Student: The target is a response regulator transcription factor from Vibrio, possibly just one domain of it: MDVYIIDDDPILLRSLSLLMEDQGYQVNSYLDADTFLAEVIFTLKPACLVLDLRMPKTSGVELYLQIQNEVEHWSTIFLTGHGEIHTAVEMVKKGAFEFLQKPVDIDTLLSIVHNAMKNSELKTQLKKMTAQLTDREQQILKYLTLGFSTKEISSHVDISIKTVEFHRANIRQKMNLKEYKYLMLNL

The starting design is a 63-residue minibinder: MTPRERFHQLIEIAVYFPDRDKALYFEWFEKVKAQYEYLVKNGLAGQKYKDLYMMLKRDVENS

The two are predicted to dock like this:
């Protein structure tokens, strides 16, 4: 399973990379955001991104926001320095998995990377389940997972009850809706 | 914590200090060095661990 590490400190980058390799991860390491962006191939596979929050030129925050649509199924852990905790909390609110303050406690990092990878596996499975849905079907699915009735969906989406039932039947034919709802609860 | 994990922990702490306190940075490097020597003694220091130690050592010598 892939771990991506982006940190502008070459000693920390080498140390974290070797630590993750010793855990059995496939490690992809970068000294800056530009090198990462030039080399990365985004695939529908689980991954954990260990991302330094403050870097020259392109910060970890800027990078995360730039790639977040490509990596919705990845789990991102921010490494933060002194005075950056408020920014790290905001990134978790915006979808990052977790943050750790430097100097990083190694036992805590290993535990969080393990859990981040499990979370990424689940998000990847959910994304694969919806891959064959139309845009309209994905819109309807969101309401179904929130427990909305056919009548409520009809009103929110401004389509007939009959049309909602048609889309619901198509979703049921293309994917296991019961399994999808179950996995969503485990997020 | 394994001996290799302790080595990485000491590096995290040592690198944290370079701009704050040179005396403390050197003190922590001595702990990193002692742990590296322990890894060598116990057959846990391969080429990748040696390369990492030498990177830190060079950084200390140039500070």

Where do they meet?

Tutor: The binder's first and third helices lie against a target helix running from P10 to Q23, a loop from K102 to D105, and the helix beginning at I106. All structures and outcomes here are computed, so experiments might tell a different story. Each trial changes the best design so far, called the template.

Student: The first trial changes H to F at position 8 and Q to N at position 9. Does binding get worse or better?

Tutor: Better, the model predicts. In the binder's first helix, F8 gives up histidine's hydrogen bonds to target S15 but still rests against S15, L18, L19 and I106, a largely greasy patch that plausibly suits phenylalanine. The shorter N9 keeps a hydrogen bond to the target's I106 backbone and loses that to V104. Binder R4 also loses its salt bridge with target D22. Neither change can take sole credit, and both enter the template.

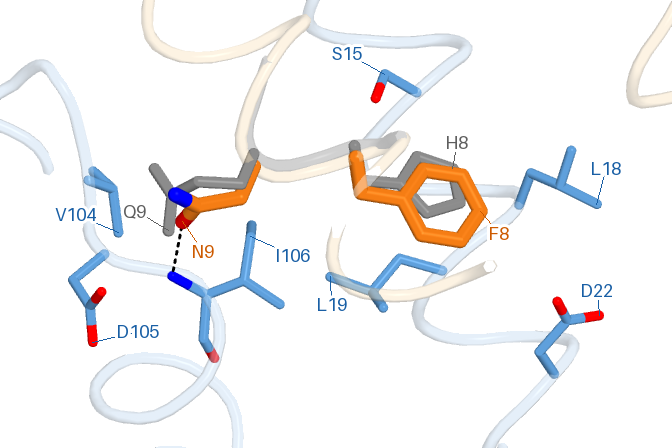
H to F at position 8 and Q to N at position 9 near target S15, L18, L19, V104 and I106, with old side chains gray, new ones orange and target residues blue. Here and below, any dashes link polar atoms that lie close in one sampled model; the text follows the consensus of the predictions, so the two can differ.

Student: Is I to V at position 11, with L to T at position 52, neutral for binding?

Tutor: No, it is predicted to be very detrimental. In the template, binder I11 only grazes target I11 and S15, while L52, in the third helix, lies against target R14 and S15. The variant has no reliable placement on the target. Both side chains shrink, which may leave gaps.

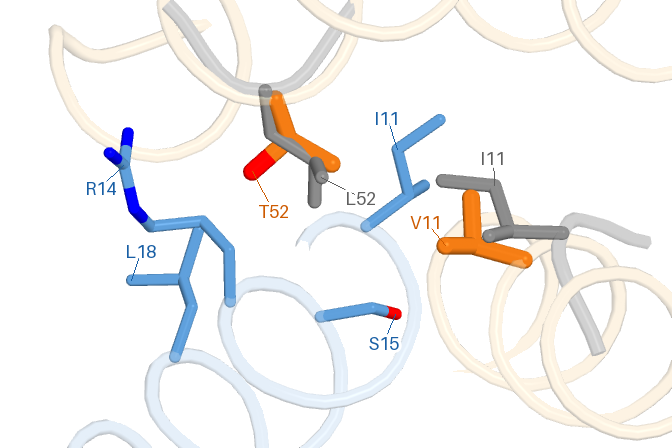
I to V at position 11 and L to T at position 52, on the template's pose, near target I11, R14, S15 and L18.

Student: Tighter or looser binding after R to Y at position 20 and M to F at position 55?

Tutor: Much looser, by prediction, with no dependable binding arrangement. Binder R20 sits in a loop without lasting target contact, whereas M55, in the third helix, fits against target P10, I11 and R14. A rigid ring may fit worse than flexible methionine, though the loop change could also matter.

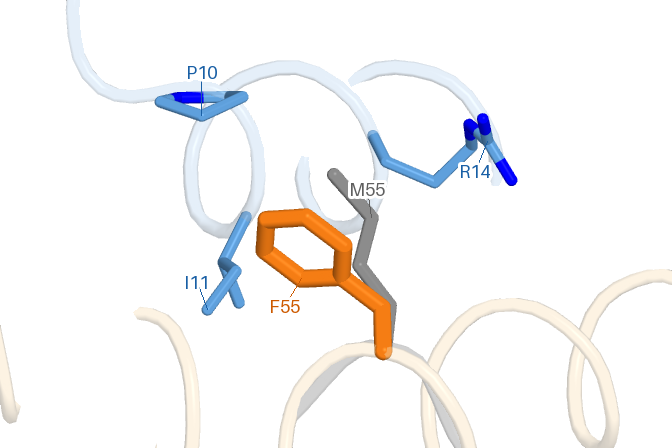
M to F at position 55, on the template's pose, near target P10, I11 and R14.

Student: Assess whether Y to F at position 49, with L to R at position 52, damages binding.

Tutor: It does; predicted binding suffers badly, and the model cannot place the binder with confidence. The template's Y49, in the third helix, touches target L18 and hydrogen-bonds to D22. Phenylalanine lacks the hydroxyl for that bond, and arginine at 52 would bring a positive charge near target R14. Either could hurt.

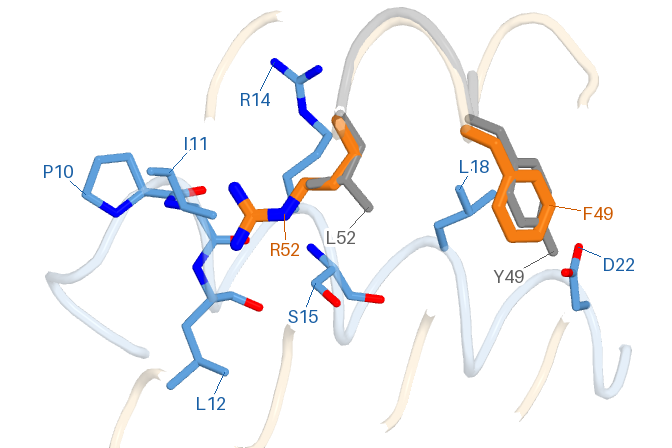
Y to F at position 49 and L to R at position 52, on the template's pose, near target R14, S15, L18 and D22.

Student: What does Y to F at position 49 alone do to affinity?

Tutor: It lowers the predicted affinity. F49 still touches target L18 but loses its contact and hydrogen bond with D22. Binder R4 regains its salt bridge to D22, but binder F8 leaves target S15, V15 leaves target L12, and E12 loses its hydrogen bond to the target's V104 backbone. The hydroxyl seems to steady the wider interface. The previous trial's larger loss suggests that R52 adds harm of its own.

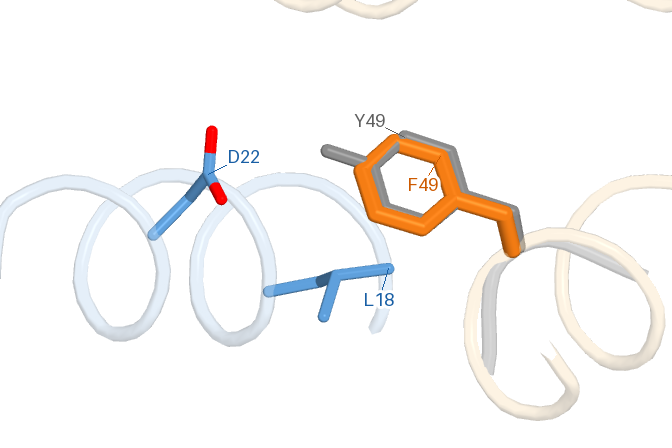
Y to F at position 49, near target L18 and D22.

Student: Does V to L at position 15, with L to V at position 52, undermine what the template does well?

Tutor: Yes, severely, in the predictions. Binder V15, in the first helix, nestles against target I11 and L12, and no convincing pose survives the changes. Leucine might crowd that spot, or valine at 52 might fall short of target R14 and S15. This trial cannot separate the two.

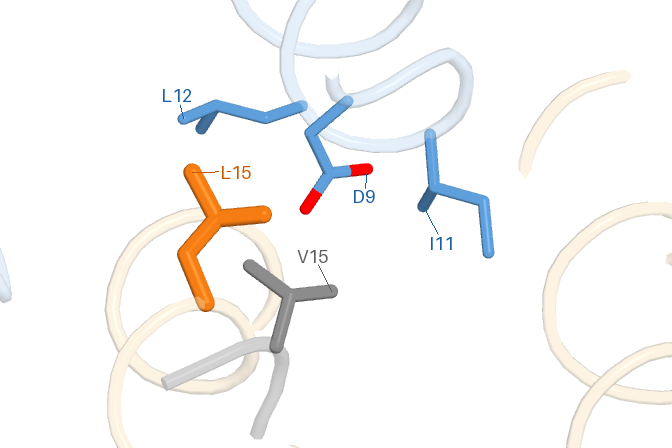
V to L at position 15, on the template's pose, near target D9, I11 and L12.

Student: Does binding get worse or better with F to Y at position 8?

Tutor: Far worse, the model predicts, leaving no trustworthy pose. Tyrosine adds only a hydroxyl, but the template's ring lies among target S15, L18, L19 and I106. There may be neither room nor a hydrogen-bond partner at its tip.

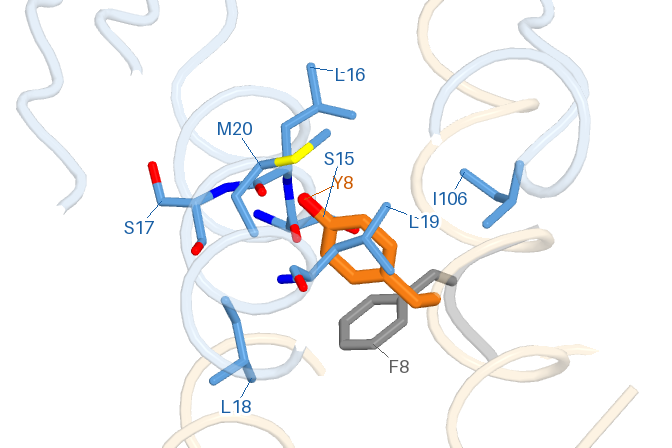
F to Y at position 8, on the template's pose, near target S15, L18, L19 and I106.

Student: Is F to T at position 8 a neutral change?

Tutor: No, the computed effect is strongly detrimental, and the binder's placement becomes uncertain. Threonine is small and partly polar, so it probably cannot cover target L18, L19 and I106 as the ring does.

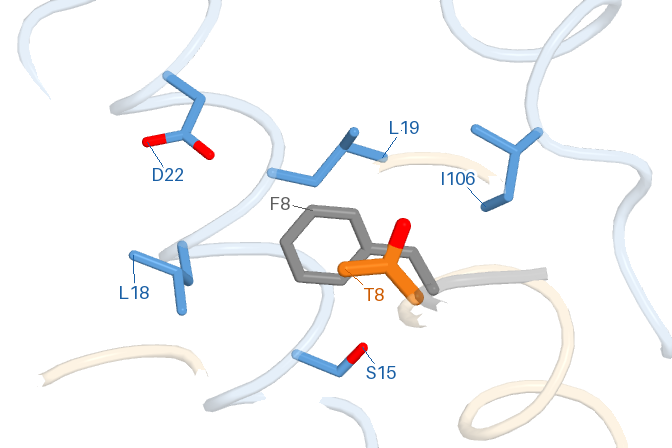
F to T at position 8, on the template's pose, near target S15, L18, L19 and I106.

Student: Tighter or looser after F to T at position 8 together with Y to E at position 49?

Tutor: Much looser is the prediction, again without a credible pose. Glutamate would replace tyrosine's hydrogen bond to target D22 with a like charge nearby. But T8 alone already loses the pose, so this says little about E49.

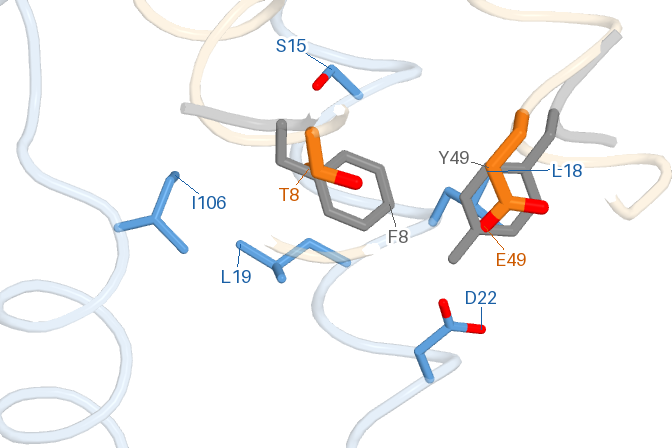
F to T at position 8 and Y to E at position 49, on the template's pose, near target L18, L19, D22 and I106.

Student: Assess whether Y to D at position 16, with M to F at position 55, damages binding.

Tutor: It does; modelled binding falls sharply, with no settled arrangement. Binder Y16, in the first helix, leans on target K102 and P103, and aspartate offers much less surface. F55 now appears in two unsuccessful pairs, which casts suspicion on it without isolating it.

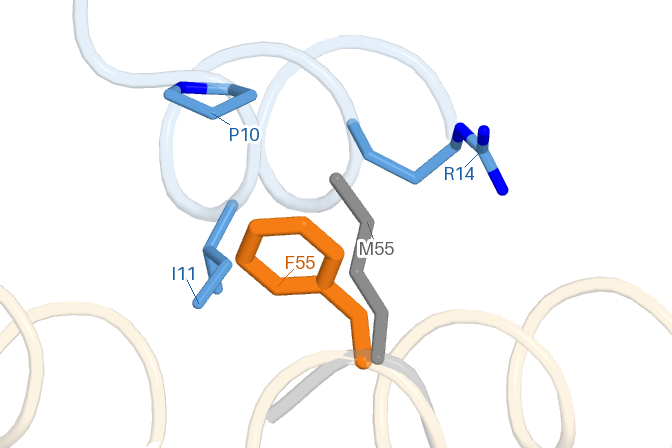
M to F at position 55, on the template's pose, near target P10, I11 and R14.

Student: What do N to Q at position 9 and Y to F at position 53 do to affinity?

Tutor: They raise it, by prediction. The restored glutamine hydrogen-bonds to the target backbone at V104 as well as I106, presumably through its longer reach, although binder V15 loses touch with target L12. Position 53, in the third helix, has no lasting target contact before or after. Q9 offers the visible explanation, but F53 could help indirectly. Both join the template.

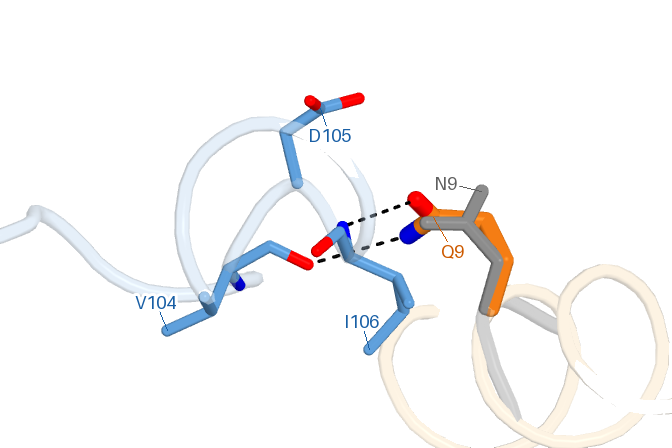
N to Q at position 9, near target V104, D105 and I106.

Student: Does F to L at position 8 undermine the template?

Tutor: Yes, greatly, according to the model. The binder shifts, and L8 keeps no stable hold on the target. Binder E12 comes away from target V104, and M55 from target R14. Greasiness alone seems insufficient here: histidine and phenylalanine both hold the pose, suggesting a need for a flat ring without tyrosine's extra length.

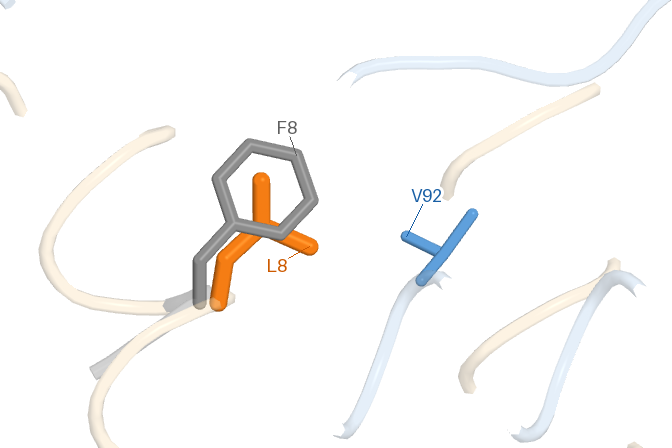
F to L at position 8, with the old binder laid onto the new pose and target V92 drawn.

Student: Does binding get worse or better with Q to L at position 9 and E to I at position 12?

Tutor: Worse, the model expects. Binder L9 still touches target I106, and binder I12 touches target L12, V104 and now I106, but their side chains cannot make the former hydrogen bonds to the target's backbone. Binder F8 trades target S15 and I106 for D22. Binder E5 leaves target D107 and bonds to Q23, while L52 gains target L18. The new contacts apparently do not repay the lost ones.

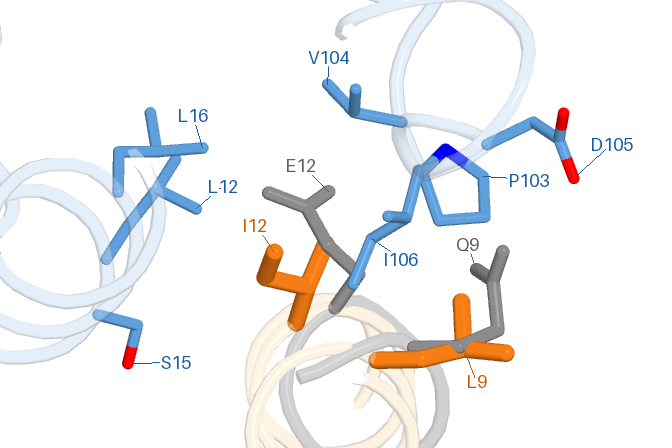
Q to L at position 9 and E to I at position 12, near target L12, V104 and I106.

Student: Is E to I at position 5 neutral for binding?

Tutor: No, it is predicted to be beneficial. Binder E5, in the first helix, touches target L110 but sits near the similarly charged D107. Isoleucine removes that charge and settles against target I106. Binder F8 loses I106, while V15 regains target L12. Less repulsion and a hydrophobic partner for I106 probably explain the gain, and I5 enters the template.

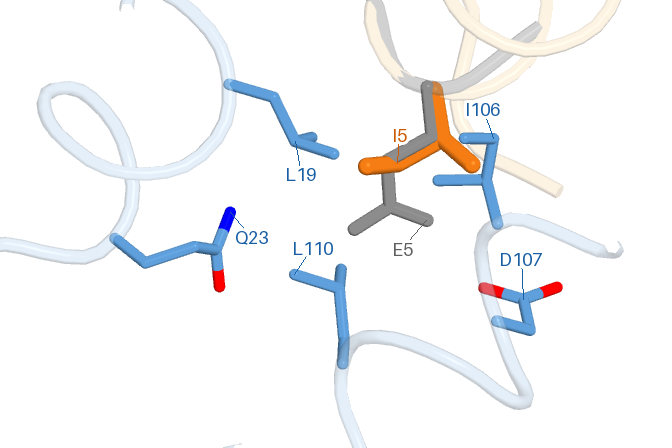
E to I at position 5, near target I106, D107 and L110.

Student: Tighter or looser after Y to N at position 49?

Tutor: Far looser, in the prediction, with no reliable pose. Asparagine can form hydrogen bonds, but is probably too short to cover target L18 and reach D22 as tyrosine does.

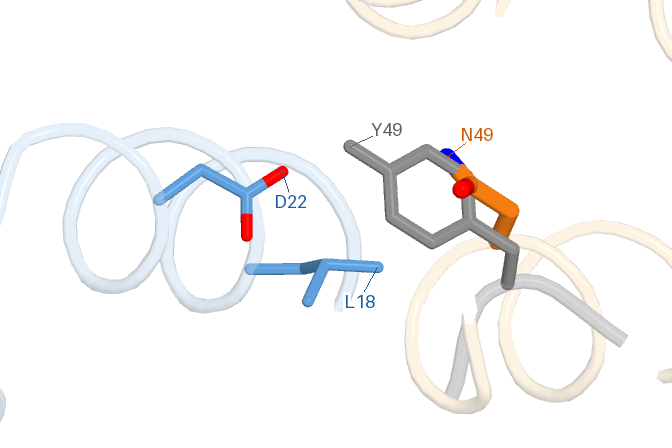
Y to N at position 49, on the template's pose, near target L18 and D22.

Student: Which design comes out best overall?

Tutor: The template with E to I at position 5, H to F at position 8 and Y to F at position 53, with position 9 back to Q. It is predicted to bind far better than the start, with a confidently modelled interface: MTPRIRFFQLIEIAVYFPDRDKALYFEWFEKVKAQYEYLVKNGLAGQKYKDLFMMLKRDVENS

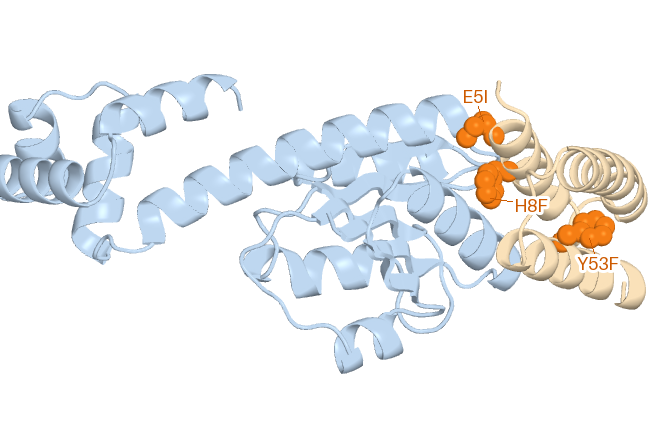
The final complex, with the target pale blue, the binder pale orange and side chains that differ from the start as orange spheres.

Student: So what does this target want from a binder?

Tutor: The predictions favor hydrophobic contact alongside well-placed hydrogen bonds. On the first helix, they favor isoleucine at 5 against target I106, phenylalanine at 8 over target S15, L18 and L19, and polar Q9 and E12 bonding to the target backbone around V104 and I106. On the third, they favor tyrosine at 49, with its ring on target L18 and its hydroxyl at D22.

Binder V15, Y16, L52 and M55 look worth keeping, though they are only ever changed in pairs. Binder K48 pairs with target E21, and L56 and D59 touch target I11, but these are untested.

The predictions argue against a negative charge near target D107, tyrosine, threonine or leucine at 8, making both 9 and 12 hydrophobic, and giving up either the ring or the hydroxyl at 49.